# Side-chain replacements in a nanobody directed at an HPt domain-containing protein

The target is an HPt domain-containing protein, with the sequence: MTDKPHLDEEALAELQDVMEDEFEVLIQTYLADSRTRLDSLRQNLEAGDADAFAKTAHSFKGSCINIGAPCLGALCMEAEQAGKAGNLDEAEPIVEAIEVEFSEVTTRLKSFGEST

The starting nanobody, numbered sequentially rather than by an antibody scheme, is: QVQLVETGGGSVQAGDSLTLSCAASERLSDNSILGWYRQVPGKEREPVAALLSSSRVANYADSVEGRFTISRDNAKNTMYLRMSSLKPEDTAVYYCAALVFLGPLSFESYWGQGTQVTVSS

Here is the predicted structure of the unmutated complex.
Amino acid sequence: MTDKPHLDEEALAELQDVMEDEFEVLIQTYLADSRTRLDSLRQNLEAGDADAFAKTAHSFKGSCINIGAPCLGALCMEAEQAGKAGNLDEAEPIVEAIEVEFSEVTTRLKSFGEST
Amino acid sequence: QVQLVETGGGSVQAGDSLTLSCAASERLSDNSILGWYRQVPGKEREPVAALLSSSRVANYADSVEGRFTISRDNAKNTMYLRMSSLKPEDTAVYYCAALVFLGPLSFESYWGQGTQVTVSS
Repeated sequence: MTDKPHLDEEALAELQDVMEDEFEVLIQTYLADSRTRLDSLRQNLEAGDADAFAKTAHSFKGSCINIGAPCLGALCMEAEQAGKAGNLDEAEPIVEAIEVEFSEVTTRLKSFGEST
Repeated sequence: QVQLVETGGGSVQAGDSLTLSCAASERLSDNSILGWYRQVPGKEREPVAALLSSSRVANYADSVEGRFTISRDNAKNTMYLRMSSLKPEDTAVYYCAALVFLGPLSFESYWGQGTQVTVSS
């Protein structure tokens, strides 16, 4: 149903070739930061804090765009919209989808150089 | 164009602490990745620590985790590496670097000139 890839693998392969040792730092920093943002989304949802939820989702979306993770980026956009609308009941399934997609993105990023 | 200048290097004894500073010539965007790398002559440069400019979440090489702390002061456009429990194996030239995103999957990398840290047993 979705036509968005998990990663823009062609663009990432080009980055890997030119970034050398900086590529691994990029990946590890993204993964660590994203884990923290995902934990914050859960906390904001439990606290009922729609404004913080929307702000966290917005920044998470931005980092997904930078790293070339369009599917995860789109899910973060849905979460941002739900937070802005105050629809936190709608947000629970979105956060679950983000958790699943982030796990997929993590696996692909960690094994990236082996599959290309 | 961003310029990075490291200071704070020097010679210390094993077990001592030392703090390195990296001053940027201008404020870096919130999406910048700030990092420290080190190089022993004859070996490849290796990453030591990094963080996103807008974040407090840092990552570290296994060999320094628990001993080194990266931090920043955005008001001064300065990043720090606090090194404690120094070992002779930490002897290297230390470089700071900034990876600045220009757009999706597009970036520019800036490096300092390096500062020597020497740890004697």

All structures and outcomes below are model-based predictions, untested by experiment.

(1) The first candidate is L99I/F107L, in the nanobody's CDR3, where Leu99 rests on the target's Met19 and Leu26, and Phe107 on its Leu15 and Met19. Predicted binding is stronger than that of the starting design. Ile99 exchanges Leu26 for the target's Glu22, while Leu107 keeps both partners. Aliphatic side chains evidently suit this nonpolar patch, though neither replacement can be credited alone. The candidate becomes the running best.

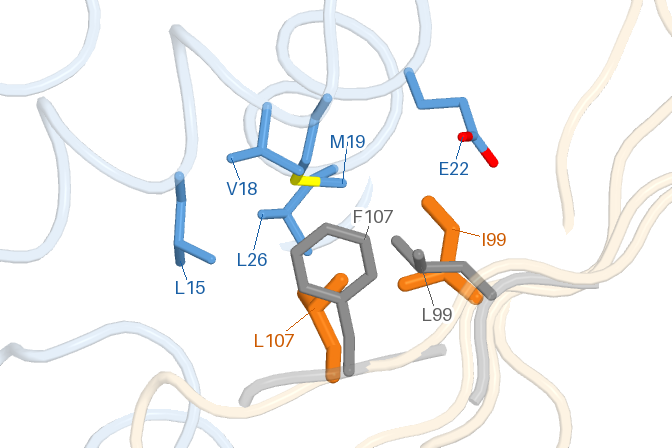
L99I/F107L near the target's Leu15, Met19, Glu22 and Leu26, with old side chains gray, new ones orange and target residues blue. Only one of the repeated predictions is pictured each time, with dashes for its possible hydrogen bonds; the description keeps to bonds found in a majority of the models.

(2) L52F/F101W/G103D/S109P alters CDR2 and CDR3. Leu52 lies against the target's Asp33, Phe101 meets its Leu26 and Asn66, Gly103 grazes Asn66, and Ser109 hydrogen-bonds to Glu22. Once these replacements are made, the nanobody is predicted to bind far more loosely. No reliable complex emerges, so the cause cannot be located, although proline necessarily lacks the serine's bonding hydroxyl. The set is discarded.

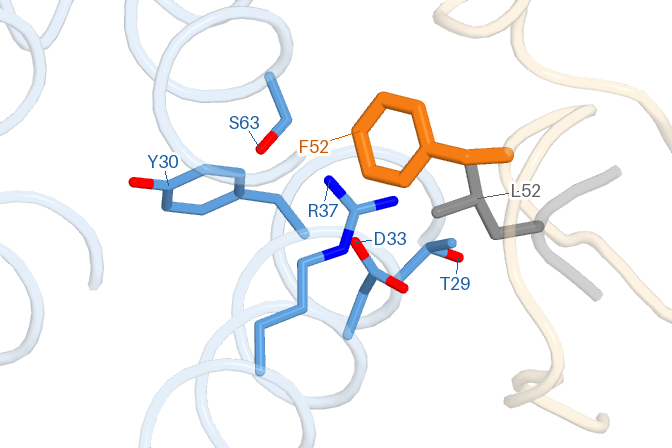
L52F with the target's Thr29, Tyr30 and Asp33.

(3) L107R replaces the CDR3 leucine covering the target's Leu15 and Met19. Applied to the running best, it yields a much looser binder in the model. Arg107 retains only Met19, and the nanobody's Tyr37 and Ile99 both leave the target's Glu22. A charged group is probably ill suited to this hydrophobic surface, and Leu107 stays.

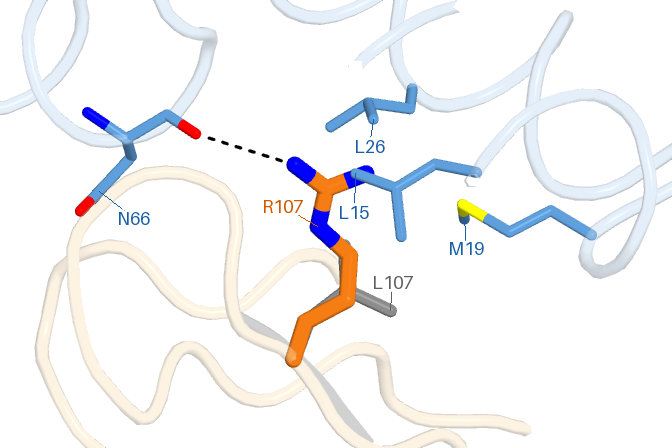
L107R with the target's Leu15, Met19, Leu26 and Asn66.

(4) V57L/F101I/L105K/S109I changes Val57, a CDR2 residue on the target's Ala32, Asp33 and Thr36, along with Phe101 and Ser109, whose contacts are as above. It also changes Leu105, which nestles among the target's Asp8, Ala11, Leu12, Ile67 and Gly68 and forms a backbone-to-backbone hydrogen bond with Asn66. The predicted verdict on binding is strongly unfavorable. The model finds no trustworthy arrangement. Lysine in the largely nonpolar site of Leu105 is a plausible but unisolated cause, and nothing is kept.

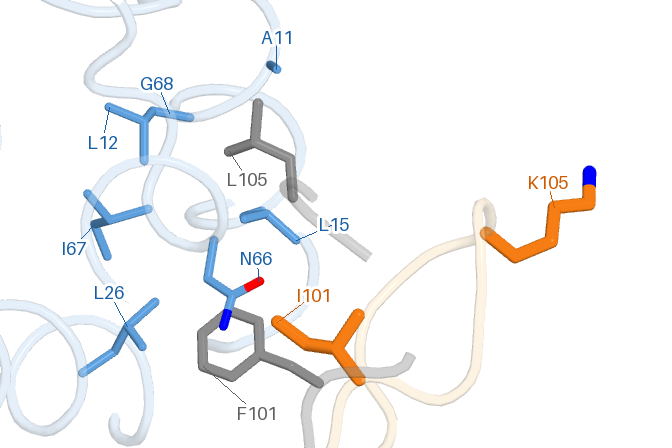
L105K and F101I, superimposed on the earlier design's pose, near the target's Leu12, Leu26, Asn66 and Ile67.

(5) L105G removes that same leucine side chain from its place beside the target's Ala11, Leu12 and Ile67. With this replacement alone, predicted binding weakens sharply, and the nanobody has no well-defined placement. Glycine can still make backbone hydrogen bonds, so the loss probably reflects missing hydrophobic bulk, perhaps compounded by a more flexible loop. Leu105 is retained.

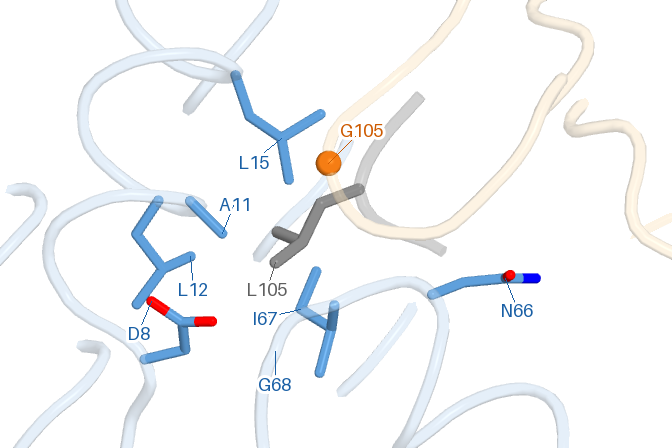
L105G with the target's Asp8, Ala11, Leu12, Ile67 and Gly68.

(6) S54G concerns a CDR2 serine that only brushes the target's Arg37. When it is modeled, the complex is stabilized. Gly54 makes no persistent contact; nearby, the nanobody's Leu52 regains the target's Thr29, while its Ser55 loses a hydrogen bond to Asp33. These shifts do not clearly explain the gain, though glycine may let the loop settle more comfortably. S54G joins the running best.

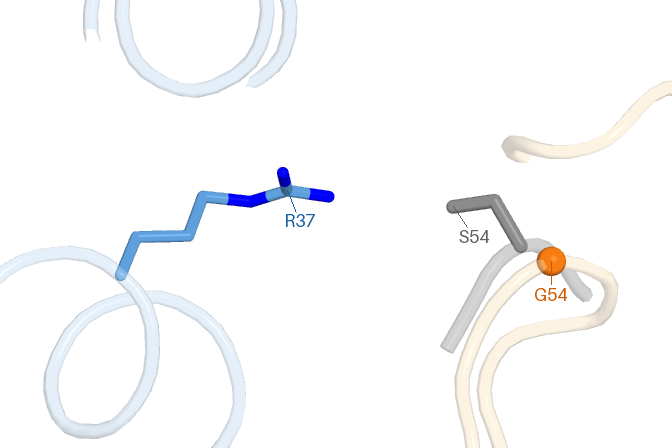
S54G with the target's Arg37.

(7) I33R/N59D/F101L/S109K spans all three CDRs. Ile33 sits on the target's Leu26 and Thr29, Asn59 touches its Gln28 and hydrogen-bonds to Thr29, Phe101 meets Leu26 and Asn66, and Ser109 bonds to Glu22. The computed binding is far weaker than that of the running best, with no dependable docked structure. Three new charges arrive together, and arginine beside the target's Leu26 may be especially awkward, but their effects cannot be separated. The candidate is dropped.

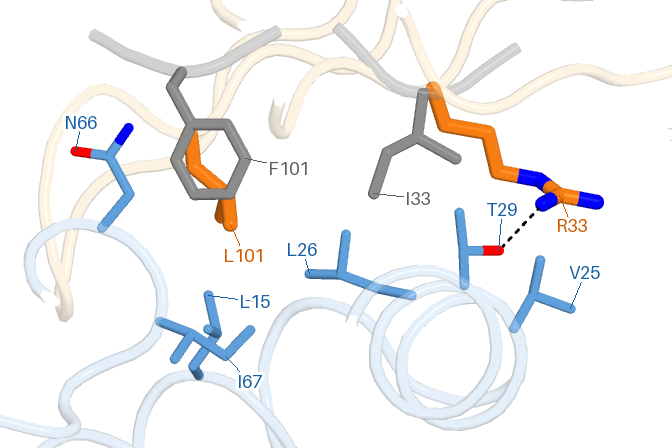
I33R and F101L with the target's Val25, Leu26, Thr29 and Asn66.

(8) In N31L/L52F/A98W/S109T, Asn31 of CDR1 and Ala98 of CDR3 start in marginal contact with the target's Asn66 and Glu22, respectively. Leu52 lies on the target's Thr29 and Asp33, and Ser109 bonds to Glu22. Once the variant is built, the nanobody is expected to bind much more loosely. Again the model cannot place it with confidence. Tryptophan may overcrowd a space that held alanine, but this is conjecture, and the running best stands.

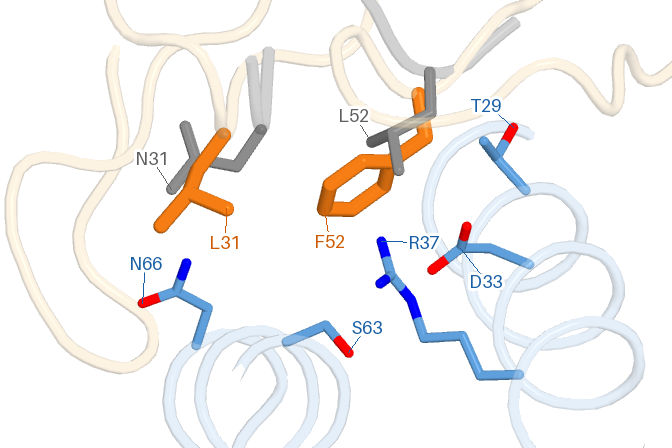
L52F and N31L with the target's Thr29, Asp33 and Asn66.

(9) N31D/I33V/L52F/L107Y revisits Asn31, at the edge of the target's Asn66, Ile33 on its Leu26 and Thr29, Leu52 on Thr29 and Asp33, and Leu107 on Leu15 and Met19. The combination yields a tighter predicted binder. Asp31 hydrogen-bonds to the target's Asn66, Val33 keeps only Thr29, Phe52 adds Tyr30, and Tyr107 adds Val18. The nanobody's Ser55 also recovers its bond to the target's Asp33. The rings plausibly cover more helical surface, though credit is shared, and L52F is evidently not enough by itself to explain the losses in candidates 2 and 8. All four replacements are carried forward.

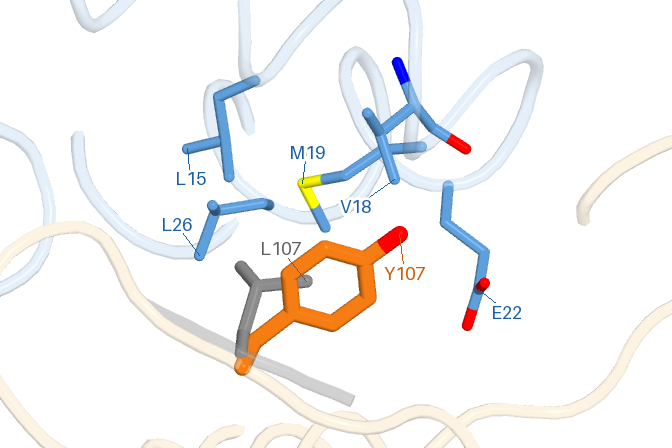
L107Y with the target's Leu15, Val18, Met19 and Leu26.

(10) V57A shortens the CDR2 valine lying on the target's Ala32 and Thr36. The modeled verdict on binding is about neutral. Ala57 touches the target's Asp33 and Thr36, which suggests that a methyl group suffices here. With no clear gain, the running best keeps Val57.

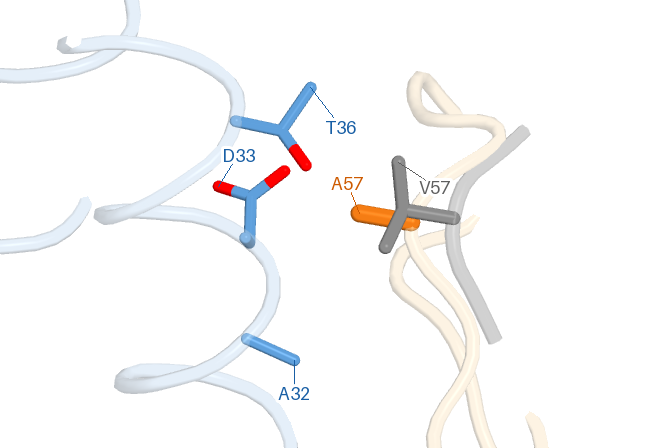
V57A with the target's Ala32, Asp33 and Thr36.

(11) L51I/F52Y/F101L/L105F changes Leu51, which skims the target's Thr29, Phe52 on its Thr29, Tyr30 and Asp33, Phe101 on Leu26 and Asn66, and Leu105 in its site by Leu12 and Ile67. With these replacements, predicted binding weakens. Ile51 and Tyr52 preserve their predecessors' contacts, while Leu101 releases the target's Leu26. Phe105 loses Leu12, Ile67 and the backbone bond to Asn66, and the adjacent Pro104 leaves the target's Ile65. A rigid ring may seat poorly where leucine fitted, although it is not tested alone. The set is not adopted.

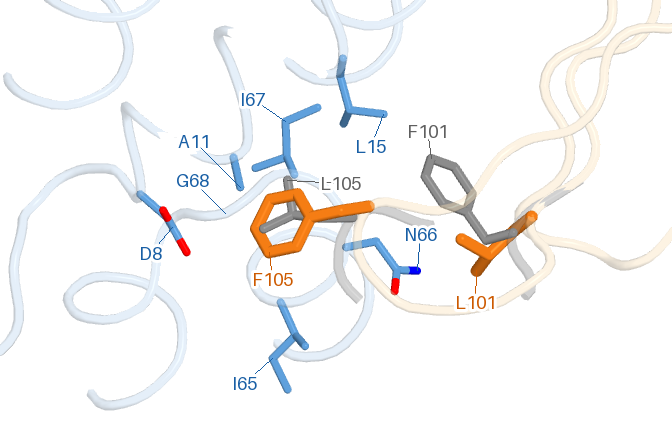
L105F and F101L with the target's Asp8, Ala11, Asn66 and Ile67.

(12) V33I/F52L/A58P/S106R reverts Val33, on the target's Thr29, and Phe52, on its Thr29, Tyr30 and Asp33; the nanobody's Ala58 and Ser106 have no lasting target contact. When this candidate is modeled, the complex is destabilized. Ile33 regains the target's Leu26, but Leu52 holds only Asp33, and Pro58 and Arg106 engage nothing steadily. Loss of the ring is the most visible explanation, though proline could also strain the backbone. The running best is unchanged.

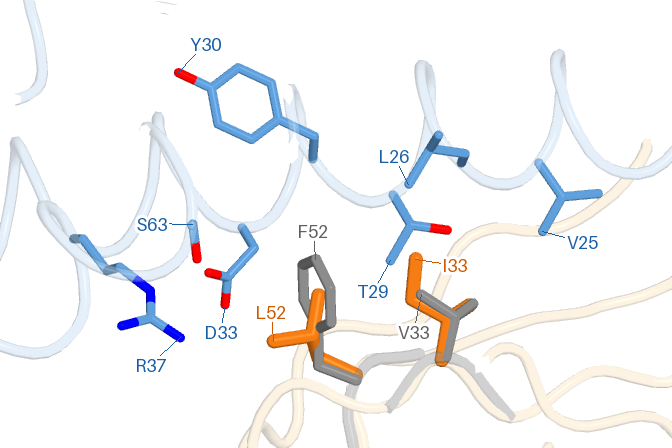
F52L and V33I with the target's Leu26, Thr29, Tyr30 and Asp33.

(13) I99L/P104R/L105Y/S109T lies wholly in CDR3. Ile99 touches the target's Met19 and Glu22, Pro104 its Ile65, Leu105 the site by Leu12 and Ile67, and Ser109 bonds to Glu22. Binding is computed to be weaker than that of the running best. Leu99 keeps the same partners, but Arg104 finds none and Thr109 scarcely reaches the target's Glu22. Tyr105 gains a hydrogen bond to the target's Asp8 while losing Leu12 and the backbone bond to Asn66. The framework's Arg45 also loses its salt bridge with the target's Asp21. The new bond apparently cannot offset these losses, and the candidate is set aside.

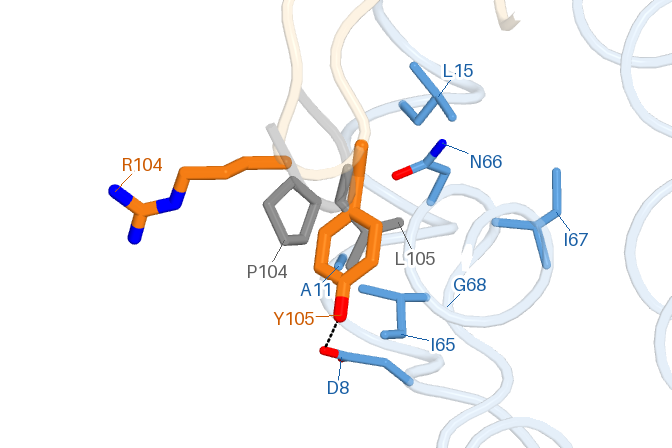
L105Y and P104R with the target's Asp8, Ala11, Ile65 and Asn66.

(14) F52W/P104R enlarges the ring on the target's Thr29, Tyr30 and Asp33 and replaces the proline on its Ile65. Once both changes are in place, the nanobody is predicted to bind more loosely. Yet Trp52 additionally reaches the target's Leu26 and Ser63, and Arg104 keeps Ile65 while forming a salt bridge with Asp8. The contacts thus do not explain the result; crowding by tryptophan or loss of proline's rigidity might. Neither replacement is kept.

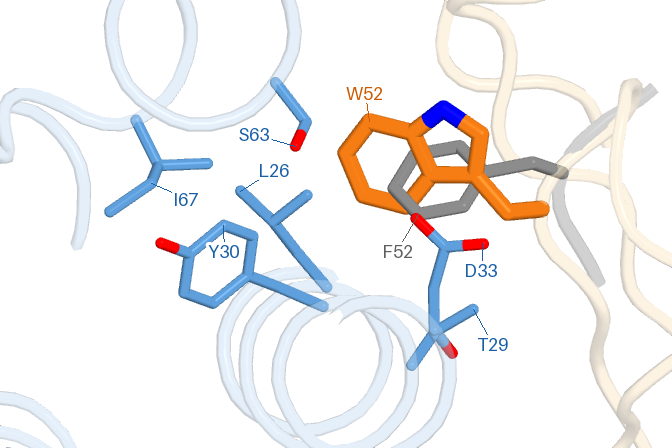
F52W with the target's Leu26, Thr29, Tyr30, Asp33 and Ser63.

(15) S32T/S53A/V57A/F101L alters Ser32 in CDR1 and Ser53 in CDR2, neither in stable contact, together with Val57 on the target's Ala32 and Thr36, and Phe101 on its Leu26 and Asn66. The set yields a tighter binder in the model. Thr32 and Ala53 remain unengaged, Ala57 touches only Ala32, and Leu101 only Asn66. The nanobody's Tyr107 leaves the target's Val18 for Leu26 and hydrogen-bonds to the backbone of Asn66, while Asp31 loses its own bond to Asn66. The smaller Leu101 may make room for the tyrosine, but it also appeared in the weaker candidates 7 and 11 and is never isolated. All four replacements enter the running best.

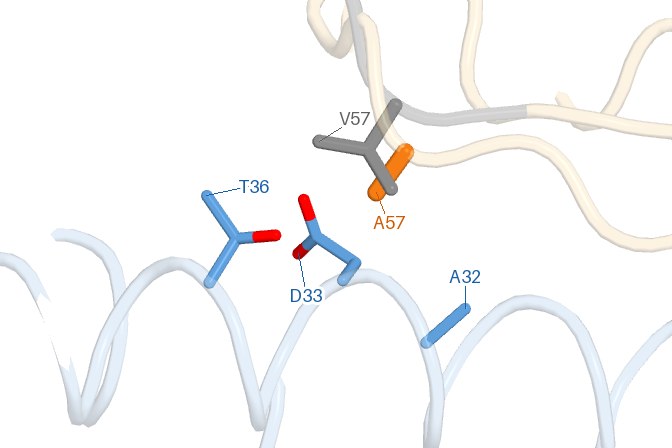
V57A with the target's Ala32, Asp33 and Thr36.

(16) L105H puts histidine in place of the leucine that contacts the target's Asp8, Ala11, Leu12, Ile67 and Gly68. The predicted verdict on binding is markedly unfavorable. His105 instead touches the target's Ala11 and hydrogen-bonds to Glu14, and the backbone bond to Asn66 disappears. The nanobody's Pro104 and Tyr107 also lose the target's Ile65 and Leu26, respectively. The polar ring appears unable to anchor the loop as leucine does, and Leu105 remains.

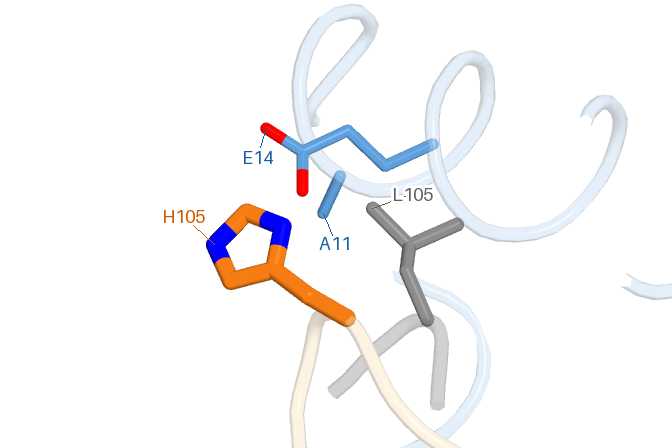
L105H, with the old binder superimposed on the new pose, near the target's Ala11 and Glu14.

(17) F52L exchanges only the CDR2 ring lying over the target's Thr29, Tyr30 and Asp33. With it, modeled binding weakens. Leu52 keeps Thr29 and Asp33 but no longer reaches Tyr30. This single change suggests that phenylalanine's reach to Tyr30 is valuable, consistent with candidates 9 and 12. Phe52 is retained.

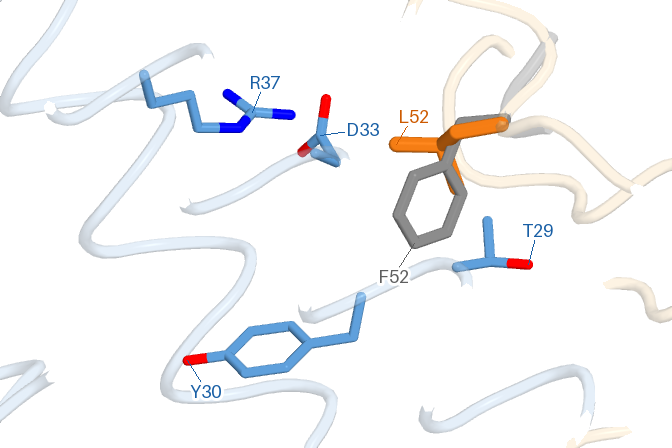
F52L with the target's Thr29, Tyr30, Asp33 and Arg37.

The best design overall is candidate 15, which has a confidently modeled interface and is predicted to bind far better than the starting nanobody. It carries N31D/S32T/I33V/L52F/S53A/S54G/V57A/L99I/F101L/F107Y, and its sequence is: QVQLVETGGGSVQAGDSLTLSCAASERLSDDTVLGWYRQVPGKEREPVAALFAGSRAANYADSVEGRFTISRDNAKNTMYLRMSSLKPEDTAVYYCAAIVLLGPLSYESYWGQGTQVTVSS

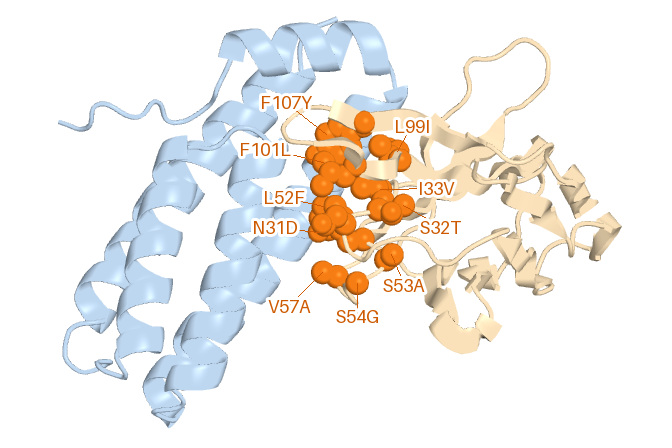
The final complex, with the target pale blue, the nanobody pale orange and side chains that differ from the start as orange spheres.

Against this target, the predictions most clearly favor leucine at nanobody position 105, seated by the target's Ala11, Leu12, Ile67 and Gly68 with its backbone bonded to Asn66. They favor phenylalanine at 52, reaching the target's Tyr30, and an uncharged side chain with substantial nonpolar surface at 107. In the best design this is a tyrosine that covers the target's Leu15 and Leu26 and bonds to the backbone of Asn66. Aliphatic residues at 33, 99 and 101 accompany these, on the target's Thr29, Met19 and Asn66, respectively. In CDR2, glycine is preferred to serine at 54, and alanine is enough at 57.

The best design also preserves Pro104 on the target's Ile65, the framework's Tyr37 and Pro47 on Val25, and polar links from Arg45, Ser55, Asn59 and Ser109 to the target's Asp21, Asp33, Thr29 and Glu22, respectively, although none is tested singly. The predictions disfavor glycine or histidine at 105, arginine at 107 and leucine at 52. Less certainly, because they occur only in combinations, they disfavor lysine or aromatic rings at 105, tyrosine or tryptophan at 52, arginine at 104 and replacement of Ser109. New hydrogen bonds or salt bridges do not by themselves improve predicted binding, particularly where they come at the expense of the hydrophobic fit of CDR3.